# Antibody Fv variants against 50S ribosomal protein L11 methyltransferase

The target was 50S ribosomal protein L11 methyltransferase from Lactobacillales.

Target sequence, possibly a single domain: HPLRVSRFLTIVPKWEHYTPQQPDELVLTLDPGMAFGTDTHPTTQLMLSLLESLVRGGETMIDVGTGSGILAIAAERLGVSQILATDVDEIAVKNAQANIALNPVSHITVKA

Starting Fv, numbered sequentially along each chain: VH: QVQLVQSGGGVVQPGRSLKLSCLASGYTIDEYVMNWVKQRPGRGLEWIGRIDSLYDEIHYNQDFKDRFTISRDKSKNTLYLQMNSLRPEDTAVYYCAREGPRYLRDWGQGTLVTVSS VL: DIQMTQSPSTLSASVGDRVTITCKASENIYKTLSWYQQKPGKAPKLLIYGASRLATGVPSRFSGSGSGTDFTLTISSLQPDDFATYYCGQDFDLPLTFGQGTKVEVK

Here is the predicted structure of the unmutated complex.
């Protein structure tokens, strides 16, 4: 049920016990709810792979329409220093905040 | 658990060729970008190039592009550096390295190449 | 090509000393800077990546700081195992380039 989306990024549901298979593996823990397929959708996977290729470290980032927060979480894990994650949907904001709490990240601000 | 074991070095005369090997274990060689790095005796590190086997992309430092070729053999899980028209300034220890996100994470033990008459 | 300049070239220190090594890039590399340790006859070992992030298994007495063009590696209290040569390296743009090295030796 864990999904490796790139060389360094793996999506794992919060109830799974998962041990990283590679020393540089970055685990993104999510609460999959009814929309887990959306976080594992091919377009989301493509965006995560692109993010992995673009991040150099120390950037600041705005994630518009953050949804579950997965791109913001991945960005900090990859080395982005500050992220503003926004979504007009109140439910998305709460979901993003919950997912952020499941991961070792501390530089993401979520706003409506 | 990643381990890179190098071989293929030695003493060769100027103008000759040599092929260095880097055997990977703990992962499949195509999963990560692999690099070659040169270190002349008593000198610093000089990047030779890298191969991204996922996209069949190879990038070289221009100083080596004409004489050095990077390749790999997936069935042997081995990275290669083909070195042609060797010169005395090619005398160095050569390292292979597995690339993490924007850094060289795991290094082979190094292979000494001596180019001398 | 991005030039990486380290200073000092050689540093004499005693166990317990605070050691500071600097690395300057010829152009902005943001935080795409790594530090490597190398002992004689051994391969380089990654210490710090992303300018300040400690690699797995590296003692907490090592730290890195900086962004843009100016970077620092600090050893808070030098241990016998820390006498070695240190290199900075950038992976912001090709070709990958390294500083010329800083040898930390016994005073």
């Amino acid at each position: 049920h864990p999904l490796r989306v790139s060389r360094f990024l793996t999506i794992v549901p919060k109830w799974e016990h998962y041990t990283p298979q590679q020393p540089d593996e970055l685990v993104l823990t999510l609460d999959p709810g009814m929309a887990f397929g959306t976080d594992t959708h091919p377009t989301t996977q493509l965006m995560l792979s692109l993010l992995e290729s673009l991040v150099r470290g120390g950037e600041t980032m705005i994630d518009v329409g953050t949804g579950s927060g997965i791109l913001a979480i991945a960005a900090e894990r990859l080395g982005v220093s500050q992220i503003l994650a926004t979504d007009v949907d109140e439910i998305a904001v709460k979901n993003a905040q919950a997912n952020i709490a499941l991961n070792p990240v501390s530089h993401i601000t979520v706003k409506a | 658990q990643v381990q890179l074991v190098q071989s293929g070095g030695g003493v060769v005369q100027p103008g000759r060729s040599l092929k260095l090997s880097c055997l990977a274990s703990g992962y499949t060689i195509d999963e990560y970008v692999m690099n070659w790095v040169k270190q002349r005796p008593g000198r610093g590190l000089e990047w030779i190039g890298r191969i991204d086997s996922l996209y069949d992309e190879i990038h070289y430092n221009q100083d080596f592009k004409d004489r050095f070729t990077i390749s790999r053999d997936k069935s042997k899980n081995t990275l290669y550096l083909q070195m042609n028209s060797l010169r005395p300034e090619d005398t160095a220890v050569y390292y292979c390295a597995r690339e993490g996100p924007r850094y060289l994470r795991d290094w082979g033990q190094g292979t000494l190449v001596t180019v001398s008459s | 090509d991005i030039q990486m300049t380290q200073s000092p070239s050689t540093l004499s220190a005693s166990v317990g000393d605070r050691v500071t090594i600097t690395c300057k890039a010829s152009e902005n590399i943001y935080k795409t800077l790594s530090w490597y340790q190398q002992k004689p006859g051994k391969a380089p070992k990654l210490l710090i990546y992303g300018a300040s992030r400690l690699a797995t298994g590296v003692p907490s007495r090592f730290s890195g700081s900086g962004s843009g063009t100016d970077f620092t590696l600090t050893i808070s209290s030098l241990q016998p195992d820390d006498f070695a040569t240190y290199y900075c390296g950038q992976d912001f743009d090709l070709p990958l380039t390294f500083g010329q090295g800083t040898k930390v030796e016994v005073k």

All structures and effects on binding reported here were computed, not measured.

## CDR-H3 and its neighboring loops

With VH Gly100Val/Arg105Lys and VL Lys31Tyr introduced, the predicted affinity fell relative to the starting design. In CDR-H3, Val100 added packing against target Asp24, while Lys105 kept the salt bridge to that residue but lost the arginine's packing. In CDR-L1, Tyr31 still lay against target Gly58 but gave up the backbone hydrogen bond to Gly57. VH Tyr32 and VL Arg53 also lost hydrogen bonds, and these losses may have outweighed new contacts with target Gln22 and Pro23.

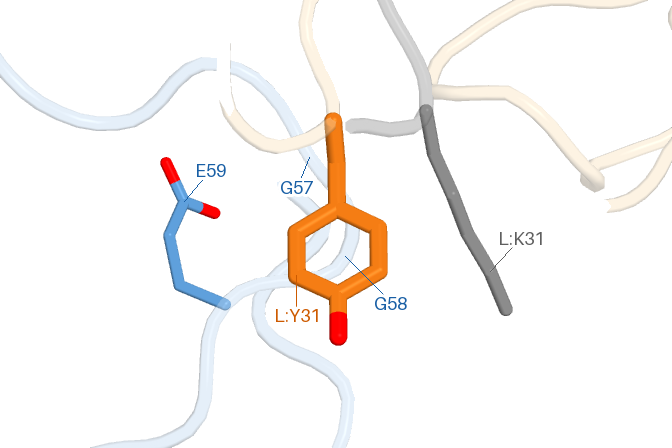
VL Lys31Tyr is shown beside target Gly57, Gly58 and Glu59, with the old side chain gray, the new one orange and target residues blue. Each close-up shows one of several predicted models, with close polar atoms joined by dashes; the text follows the consensus of the predictions, so the two can differ.

Once VH Glu31Thr/Pro101Val/Arg102Asp was introduced, the modelled interaction weakened sharply, and the Fv could not be placed reliably. Glu31, in CDR-H1, had formed a salt bridge with target Arg4, and Pro101 had rested on target Phe8 and Asp24. Arg102 had hydrogen-bonded to the target backbone at Ser53 and Val55. Aspartate cannot donate such bonds, a possible cost even though it removed a positive charge near target Arg56.

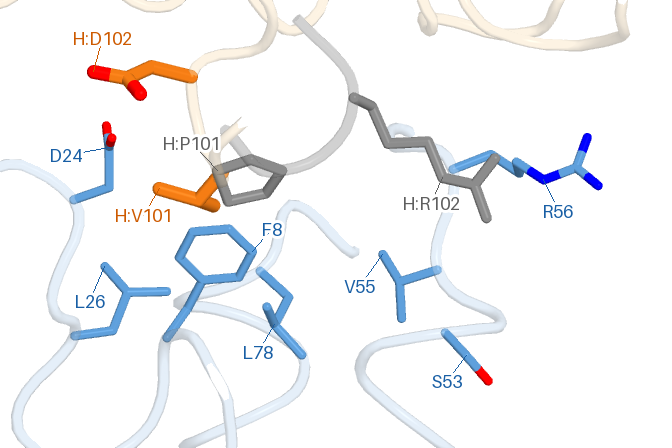
VH Arg102Asp and Pro101Val are laid onto the earlier design's pose, near target Phe8, Asp24, Ser53, Val55 and Arg56.

## The surfaces facing target Arg56 and Arg7

VL Phe92Asp was predicted to be favorable and became the incumbent. In CDR-L3, the phenylalanine had packed against target Arg56 and hydrogen-bonded to it through the backbone; the aspartate formed a salt bridge instead. VL Tyr30 and Thr32 now packed on the same arginine, and VL Lys31 made a backbone hydrogen bond to it, although the Thr32 hydrogen bond and VH Arg102 packing were lost. A complementary charge appeared to suit this arginine better than a ring at position 92.

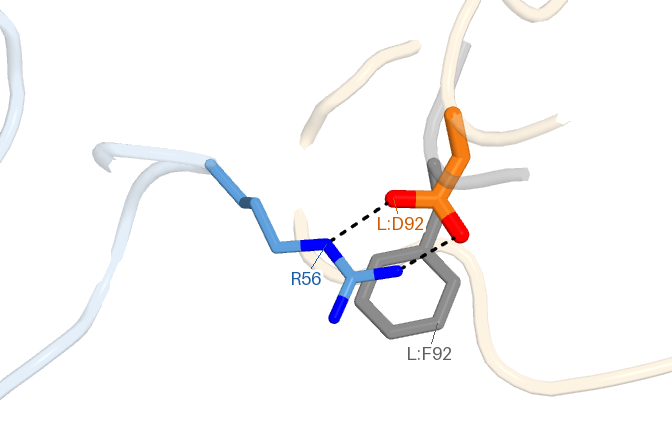
VL Phe92Asp is shown with target Arg56.

The predicted verdict on VH Tyr32Phe/Asp52Gln/Arg102Asn was much weaker binding, with no dependable model of the complex. The mutations removed the CDR-H1 hydroxyl that bonded to target Arg4, the CDR-H2 charge that paired with target Arg7, and the long side chain that reached the target backbone at Ser53 and Val55. Their separate costs could not be resolved.

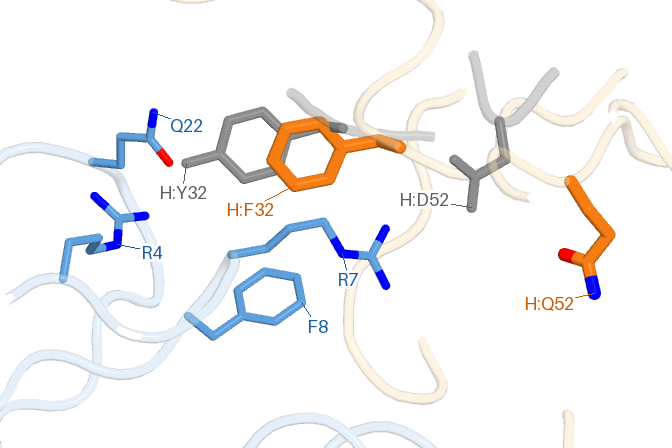
VH Tyr32Phe and Asp52Gln are shown with target Arg4, Arg7, Phe8 and Gln22.

With VH Glu31Trp/Arg102Leu and VL Arg53Gln introduced, the computed affinity held about steady, and the incumbent was retained. Trp31 kept the backbone hydrogen bond to target Arg7 and added packing on Arg4 and Ser6. Leu102 exchanged the arginine's hydrogen bonds for packing on target Arg56, without the like charge. In CDR-L2, Gln53 lost the bonds to the target backbone at Glu76 and Arg77. New contacts, including others at target Gln22 and Pro23, may have offset the losses.

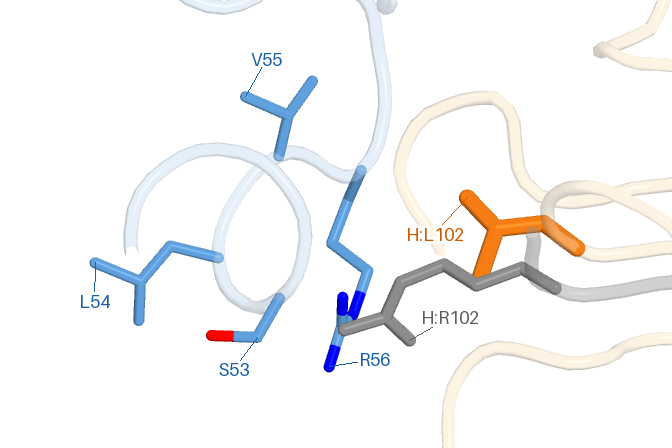
VH Arg102Leu is shown beside target Ser53, Leu54, Val55 and Arg56.

## CDR-L1 and CDR-H1

Once VL Tyr30Lys was introduced, the modelled interaction weakened greatly. The tyrosine had packed against target Arg56, whereas the lysine only grazed Arg56 and Gly57, and the adjacent VL Lys31 lost its backbone bond to Arg56. This single mutation suggested that the ring mattered: an aromatic face can support an arginine side chain, while lysine offers no flat surface and carries the same charge.

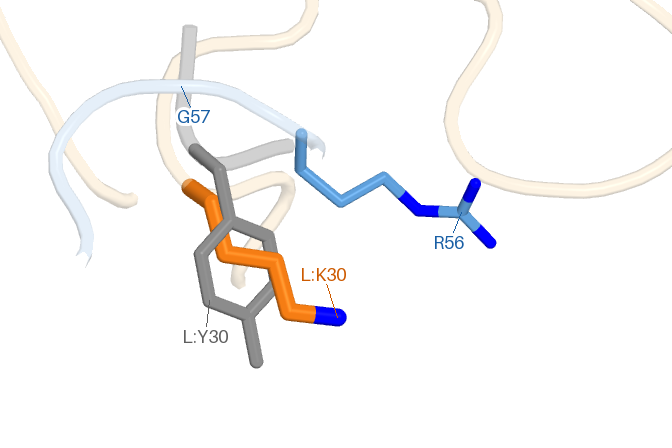
VL Tyr30Lys is shown with target Arg56 and Gly57.

VH Asp30Glu/Glu31Leu with VL Tyr30Ile was predicted to be strongly unfavorable. Glu30 lost the aspartate's marginal contact with target Arg7, while Leu31 kept its backbone bond to that residue and packed on Gln22. VL Ile30 lay against target Gly58 instead of Arg56, and the VL Lys31 backbone bond again disappeared. This was consistent with a need for the ring over mere hydrophobicity, although the VH mutations may have contributed.

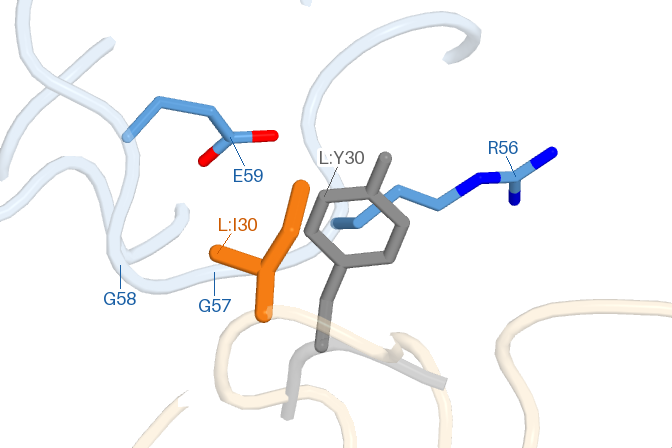
VL Tyr30Ile is shown with target Arg56, Gly57, Gly58 and Glu59.

The predicted verdict on VH Tyr32Phe/Pro101Leu with VL Lys31Glu was improved binding, and this variant became the incumbent. Phe32 stayed on target Phe8 but gave up the Arg4 hydrogen bond and Arg7 packing. Leu101 kept the proline's contact with Phe8 and extended to target Glu52, plausibly filling the space more fully. VL Glu31 made the same contacts with target Arg56, Gly57 and Gly58 as the lysine had. VH Asp30 also gained a backbone bond to target Arg7, and VH Arg102 regained packing on Arg56. No single mutation could be credited.

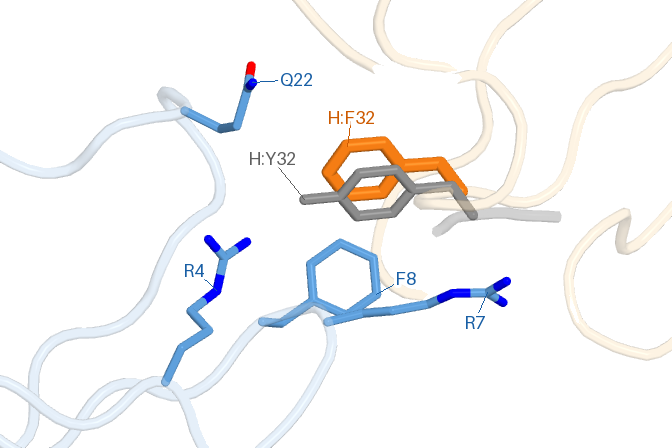
VH Tyr32Phe is shown with target Arg4, Arg7, Phe8 and Gln22.

## CDR-H1 and the center of CDR-H3

With VH Gly26Asn/Asp30Glu/Arg102Ile introduced, the predicted affinity fell steeply. Position 26 made no stable contact before or after, and Glu30 lost the backbone bond to target Arg7. Ile102 made neither of the arginine's hydrogen bonds and scarcely reached target Arg56. Both VL Glu31 and VL Arg53 lost a hydrogen bond as well. Unlike the earlier leucine, isoleucine thus offered little packing in exchange, which may partly explain the decline.

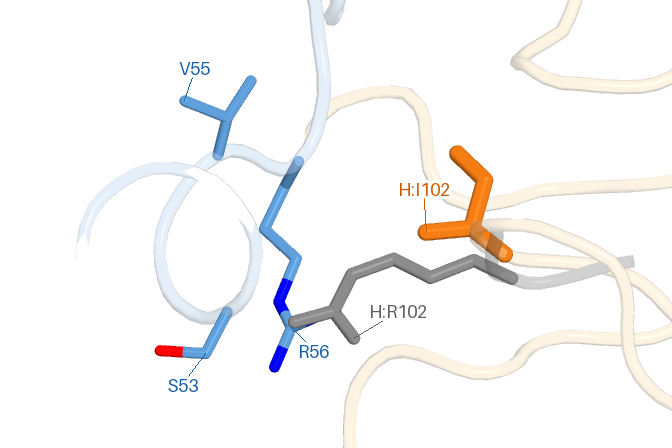
VH Arg102Ile is shown with target Ser53, Val55 and Arg56.

Once VH Glu31Asp/Phe32Tyr and VL Glu31Arg were introduced, the modelled interaction remained essentially unaltered, and the incumbent stood. Asp31 preserved the backbone bond to target Arg7, and Tyr32 restored the hydrogen bond to Arg4 while staying on Phe8. VL Arg31 retained the glutamate's contacts despite the reversed charge, suggesting that this position worked largely through its backbone. The result pointed indirectly to VH Leu101 as a source of the previous gain, without isolating it.

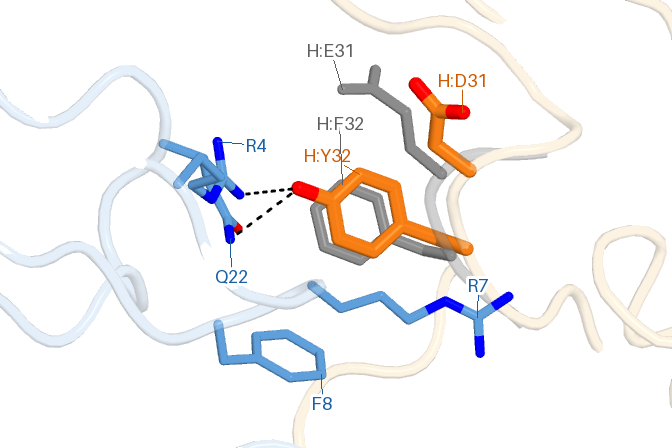
VH Phe32Tyr and Glu31Asp are shown with target Arg4, Arg7, Phe8 and Gln22.

VH Arg102Tyr was predicted to be unfavorable. The tyrosine packed on target Val55 and Arg56 and kept a hydrogen bond to the Val55 backbone, but lost the one to Ser53. The backbone bonds from VH Asp30 to target Arg7 and from VL Glu31 to target Arg56 also disappeared. Relieving the like charge near Arg56 was therefore not enough, perhaps because the rigid ring fitted less well than the flexible arginine.

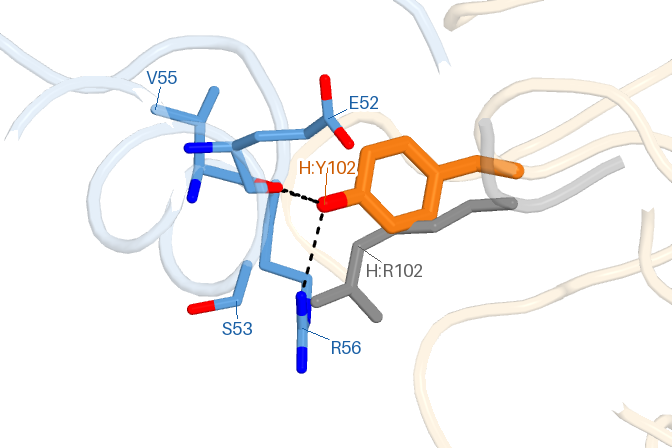
VH Arg102Tyr is shown with target Glu52, Ser53, Val55 and Arg56.

The predicted verdict on VH Tyr27Ile was little change in binding, so it was not carried forward. The CDR-H1 tyrosine had no stable target contact, whereas isoleucine packed on target Pro23. VH Leu101 gained contact with target Leu26, and VH Asp30 lost its bond to Arg7. Extra packing at this edge apparently offered no net benefit.

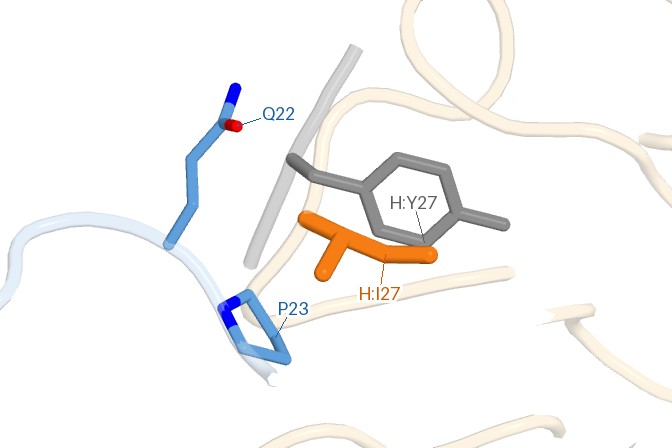
VH Tyr27Ile is shown with target Gln22 and Pro23.

With VH Glu31Tyr/Glu99Asp/Gly100Phe introduced, the computed affinity dropped markedly. Tyr31 replaced the backbone bond to target Arg7 with packing on Arg4 and Arg7 and a bond to the Ser6 backbone. Asp99, like the glutamate, only brushed target Phe8. Phe100 packed on target Phe8 and Asp24, which glycine had hardly touched, but VH Tyr103 lost its Asp24 packing, and VH Asp30 and VL Glu31 lost their backbone bonds. As with the earlier valine, bulk at position 100 may have disturbed CDR-H3, though neither mutation was tested alone.

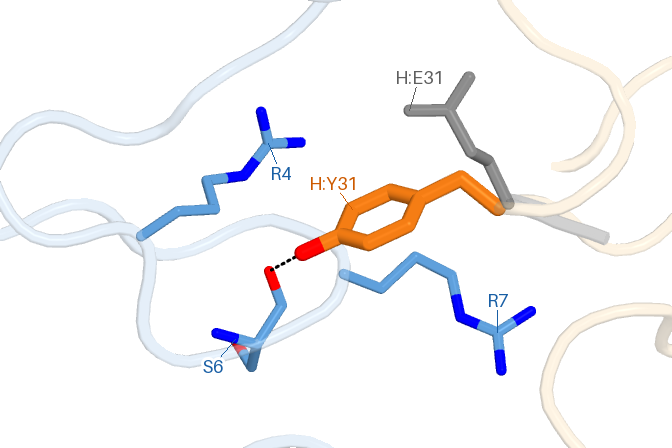
VH Glu31Tyr is shown with target Arg4, Ser6 and Arg7.

## The surroundings of target Phe8

Once VH Phe32Asp/Val33Tyr and VL Arg53Asn were introduced, the modelled interaction weakened. Asp32 abandoned target Phe8 and made only glancing contact with Arg7 and Gln22. VL Asn53 lost the hydrogen bonds to the target backbone at Glu76 and Arg77. Tyr33 packed on target Arg7 more than valine had, and VH Glu31 gained a salt bridge to Arg4, but these did not compensate. Because VL Arg53 had been replaced earlier without net cost, the missing ring against Phe8 was a plausible cause.

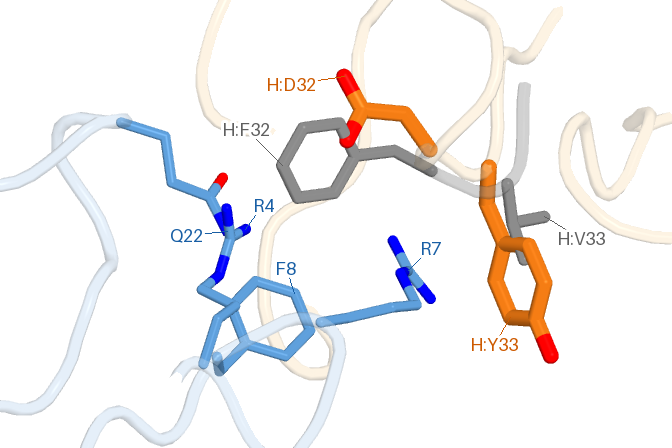
VH Phe32Asp and Val33Tyr are shown with target Arg4, Arg7, Phe8 and Gln22.

VH Leu101Gln/Arg102Ser with VL Tyr30Asp was predicted to be highly unfavorable and yielded no trustworthy binding orientation. The variant replaced the leucine against target Phe8 and Glu52 with a polar residue, shortened the side chain that reached target Ser53 and Val55, and removed the ring against target Arg56. Any of these changes could have contributed.

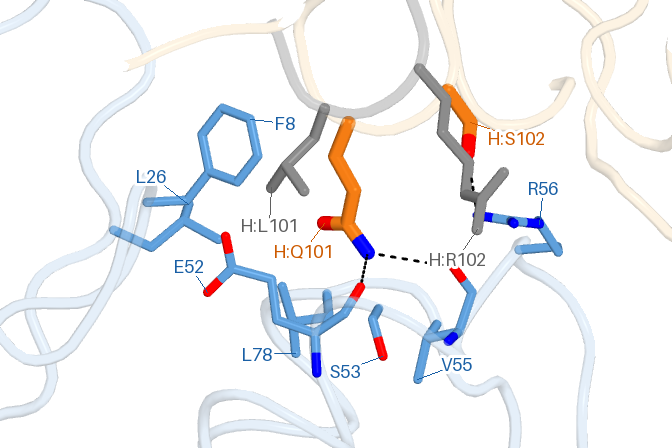
VH Leu101Gln and Arg102Ser are shown with target Phe8, Glu52, Ser53, Val55 and Arg56.

The predicted verdict on VH Leu54Tyr/Leu101Phe/Arg105Phe was far poorer binding. In CDR-H2, Tyr54 turned a slight contact with target Arg7 into packing on Arg4, Ser6 and Arg7, plus a bond to the Ser6 backbone. Phe101 added target Leu78 to the leucine's contacts, and Phe105 packed on target Pro23 and Asp24, where the arginine no longer made steady contact. However, VH Phe32 left target Phe8, VH Asp30 and Glu31 lost their bonds to target Arg7, and VH Arg50 came close to that like charge. The added rings appeared to displace existing interactions.

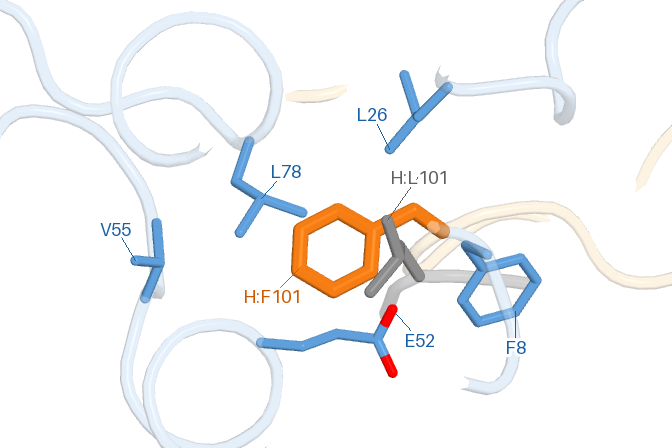
VH Leu101Phe is shown with target Phe8, Leu26, Glu52, Val55 and Leu78.

## The start of CDR-H1

With VH Gly26Tyr introduced, the predicted affinity held roughly steady, and the incumbent was kept. Neither residue made lasting contact with the target. VH Asp30 again lost its backbone bond to target Arg7, suggesting that this bond contributed little.

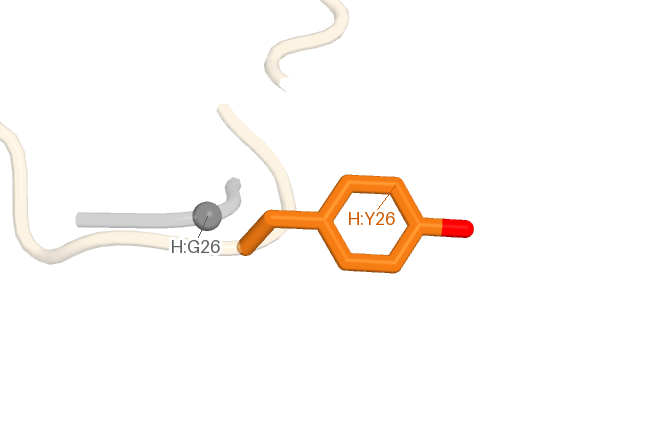
VH Gly26Tyr is shown, with no target residue close enough to be drawn.

## The final design and the target's preferences

The best design carried VH Tyr32Phe/Pro101Leu and VL Lys31Glu/Phe92Asp. Its interface was modelled with confidence, and its predicted binding was far better than that of the starting design.

Final Fv: VH: QVQLVQSGGGVVQPGRSLKLSCLASGYTIDEFVMNWVKQRPGRGLEWIGRIDSLYDEIHYNQDFKDRFTISRDKSKNTLYLQMNSLRPEDTAVYYCAREGLRYLRDWGQGTLVTVSS VL: DIQMTQSPSTLSASVGDRVTITCKASENIYETLSWYQQKPGKAPKLLIYGASRLATGVPSRFSGSGSGTDFTLTISSLQPDDFATYYCGQDDDLPLTFGQGTKVEVK

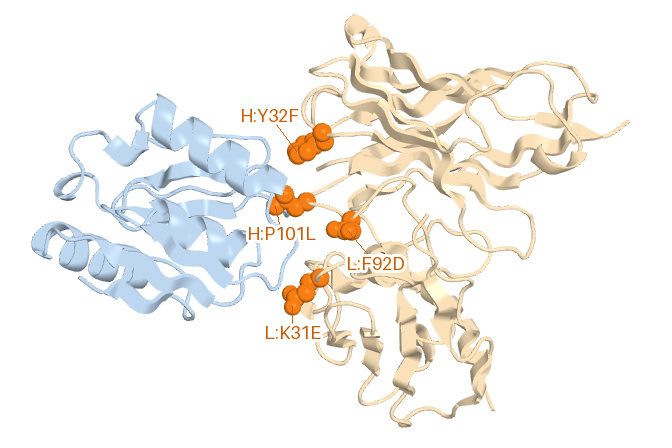
The whole final complex is shown with the target pale blue, the binder pale orange and the side chains that differ from the start as orange spheres.

The predictions most clearly favored surrounding target Arg56 with an acid at VL 92 and an aromatic ring at VL 30. At VH 102, they preferred arginine, which bonded to the target backbone at Ser53 and Val55, over tyrosine; leucine was tolerated in one combination. VL 31 contributed a backbone bond and accepted either charge.

Around target Phe8, the predictions favored phenylalanine or tyrosine at VH 32 and leucine at VH 101, although this evidence came from combined mutations. The final design also kept salt bridges from VH Asp52 to target Arg7 and from VH Arg98 to target Asp24, along with hydrogen bonds from VL Arg53 to the target backbone at Glu76 and Arg77. None of these was tested alone.

The predictions argued against removing the VL 30 ring and, less directly, against short polar residues at VH 32 or 102, side chains at VH 100, and several large rings added at once. Single mutations at VH 26 and 27 offered no predicted gain.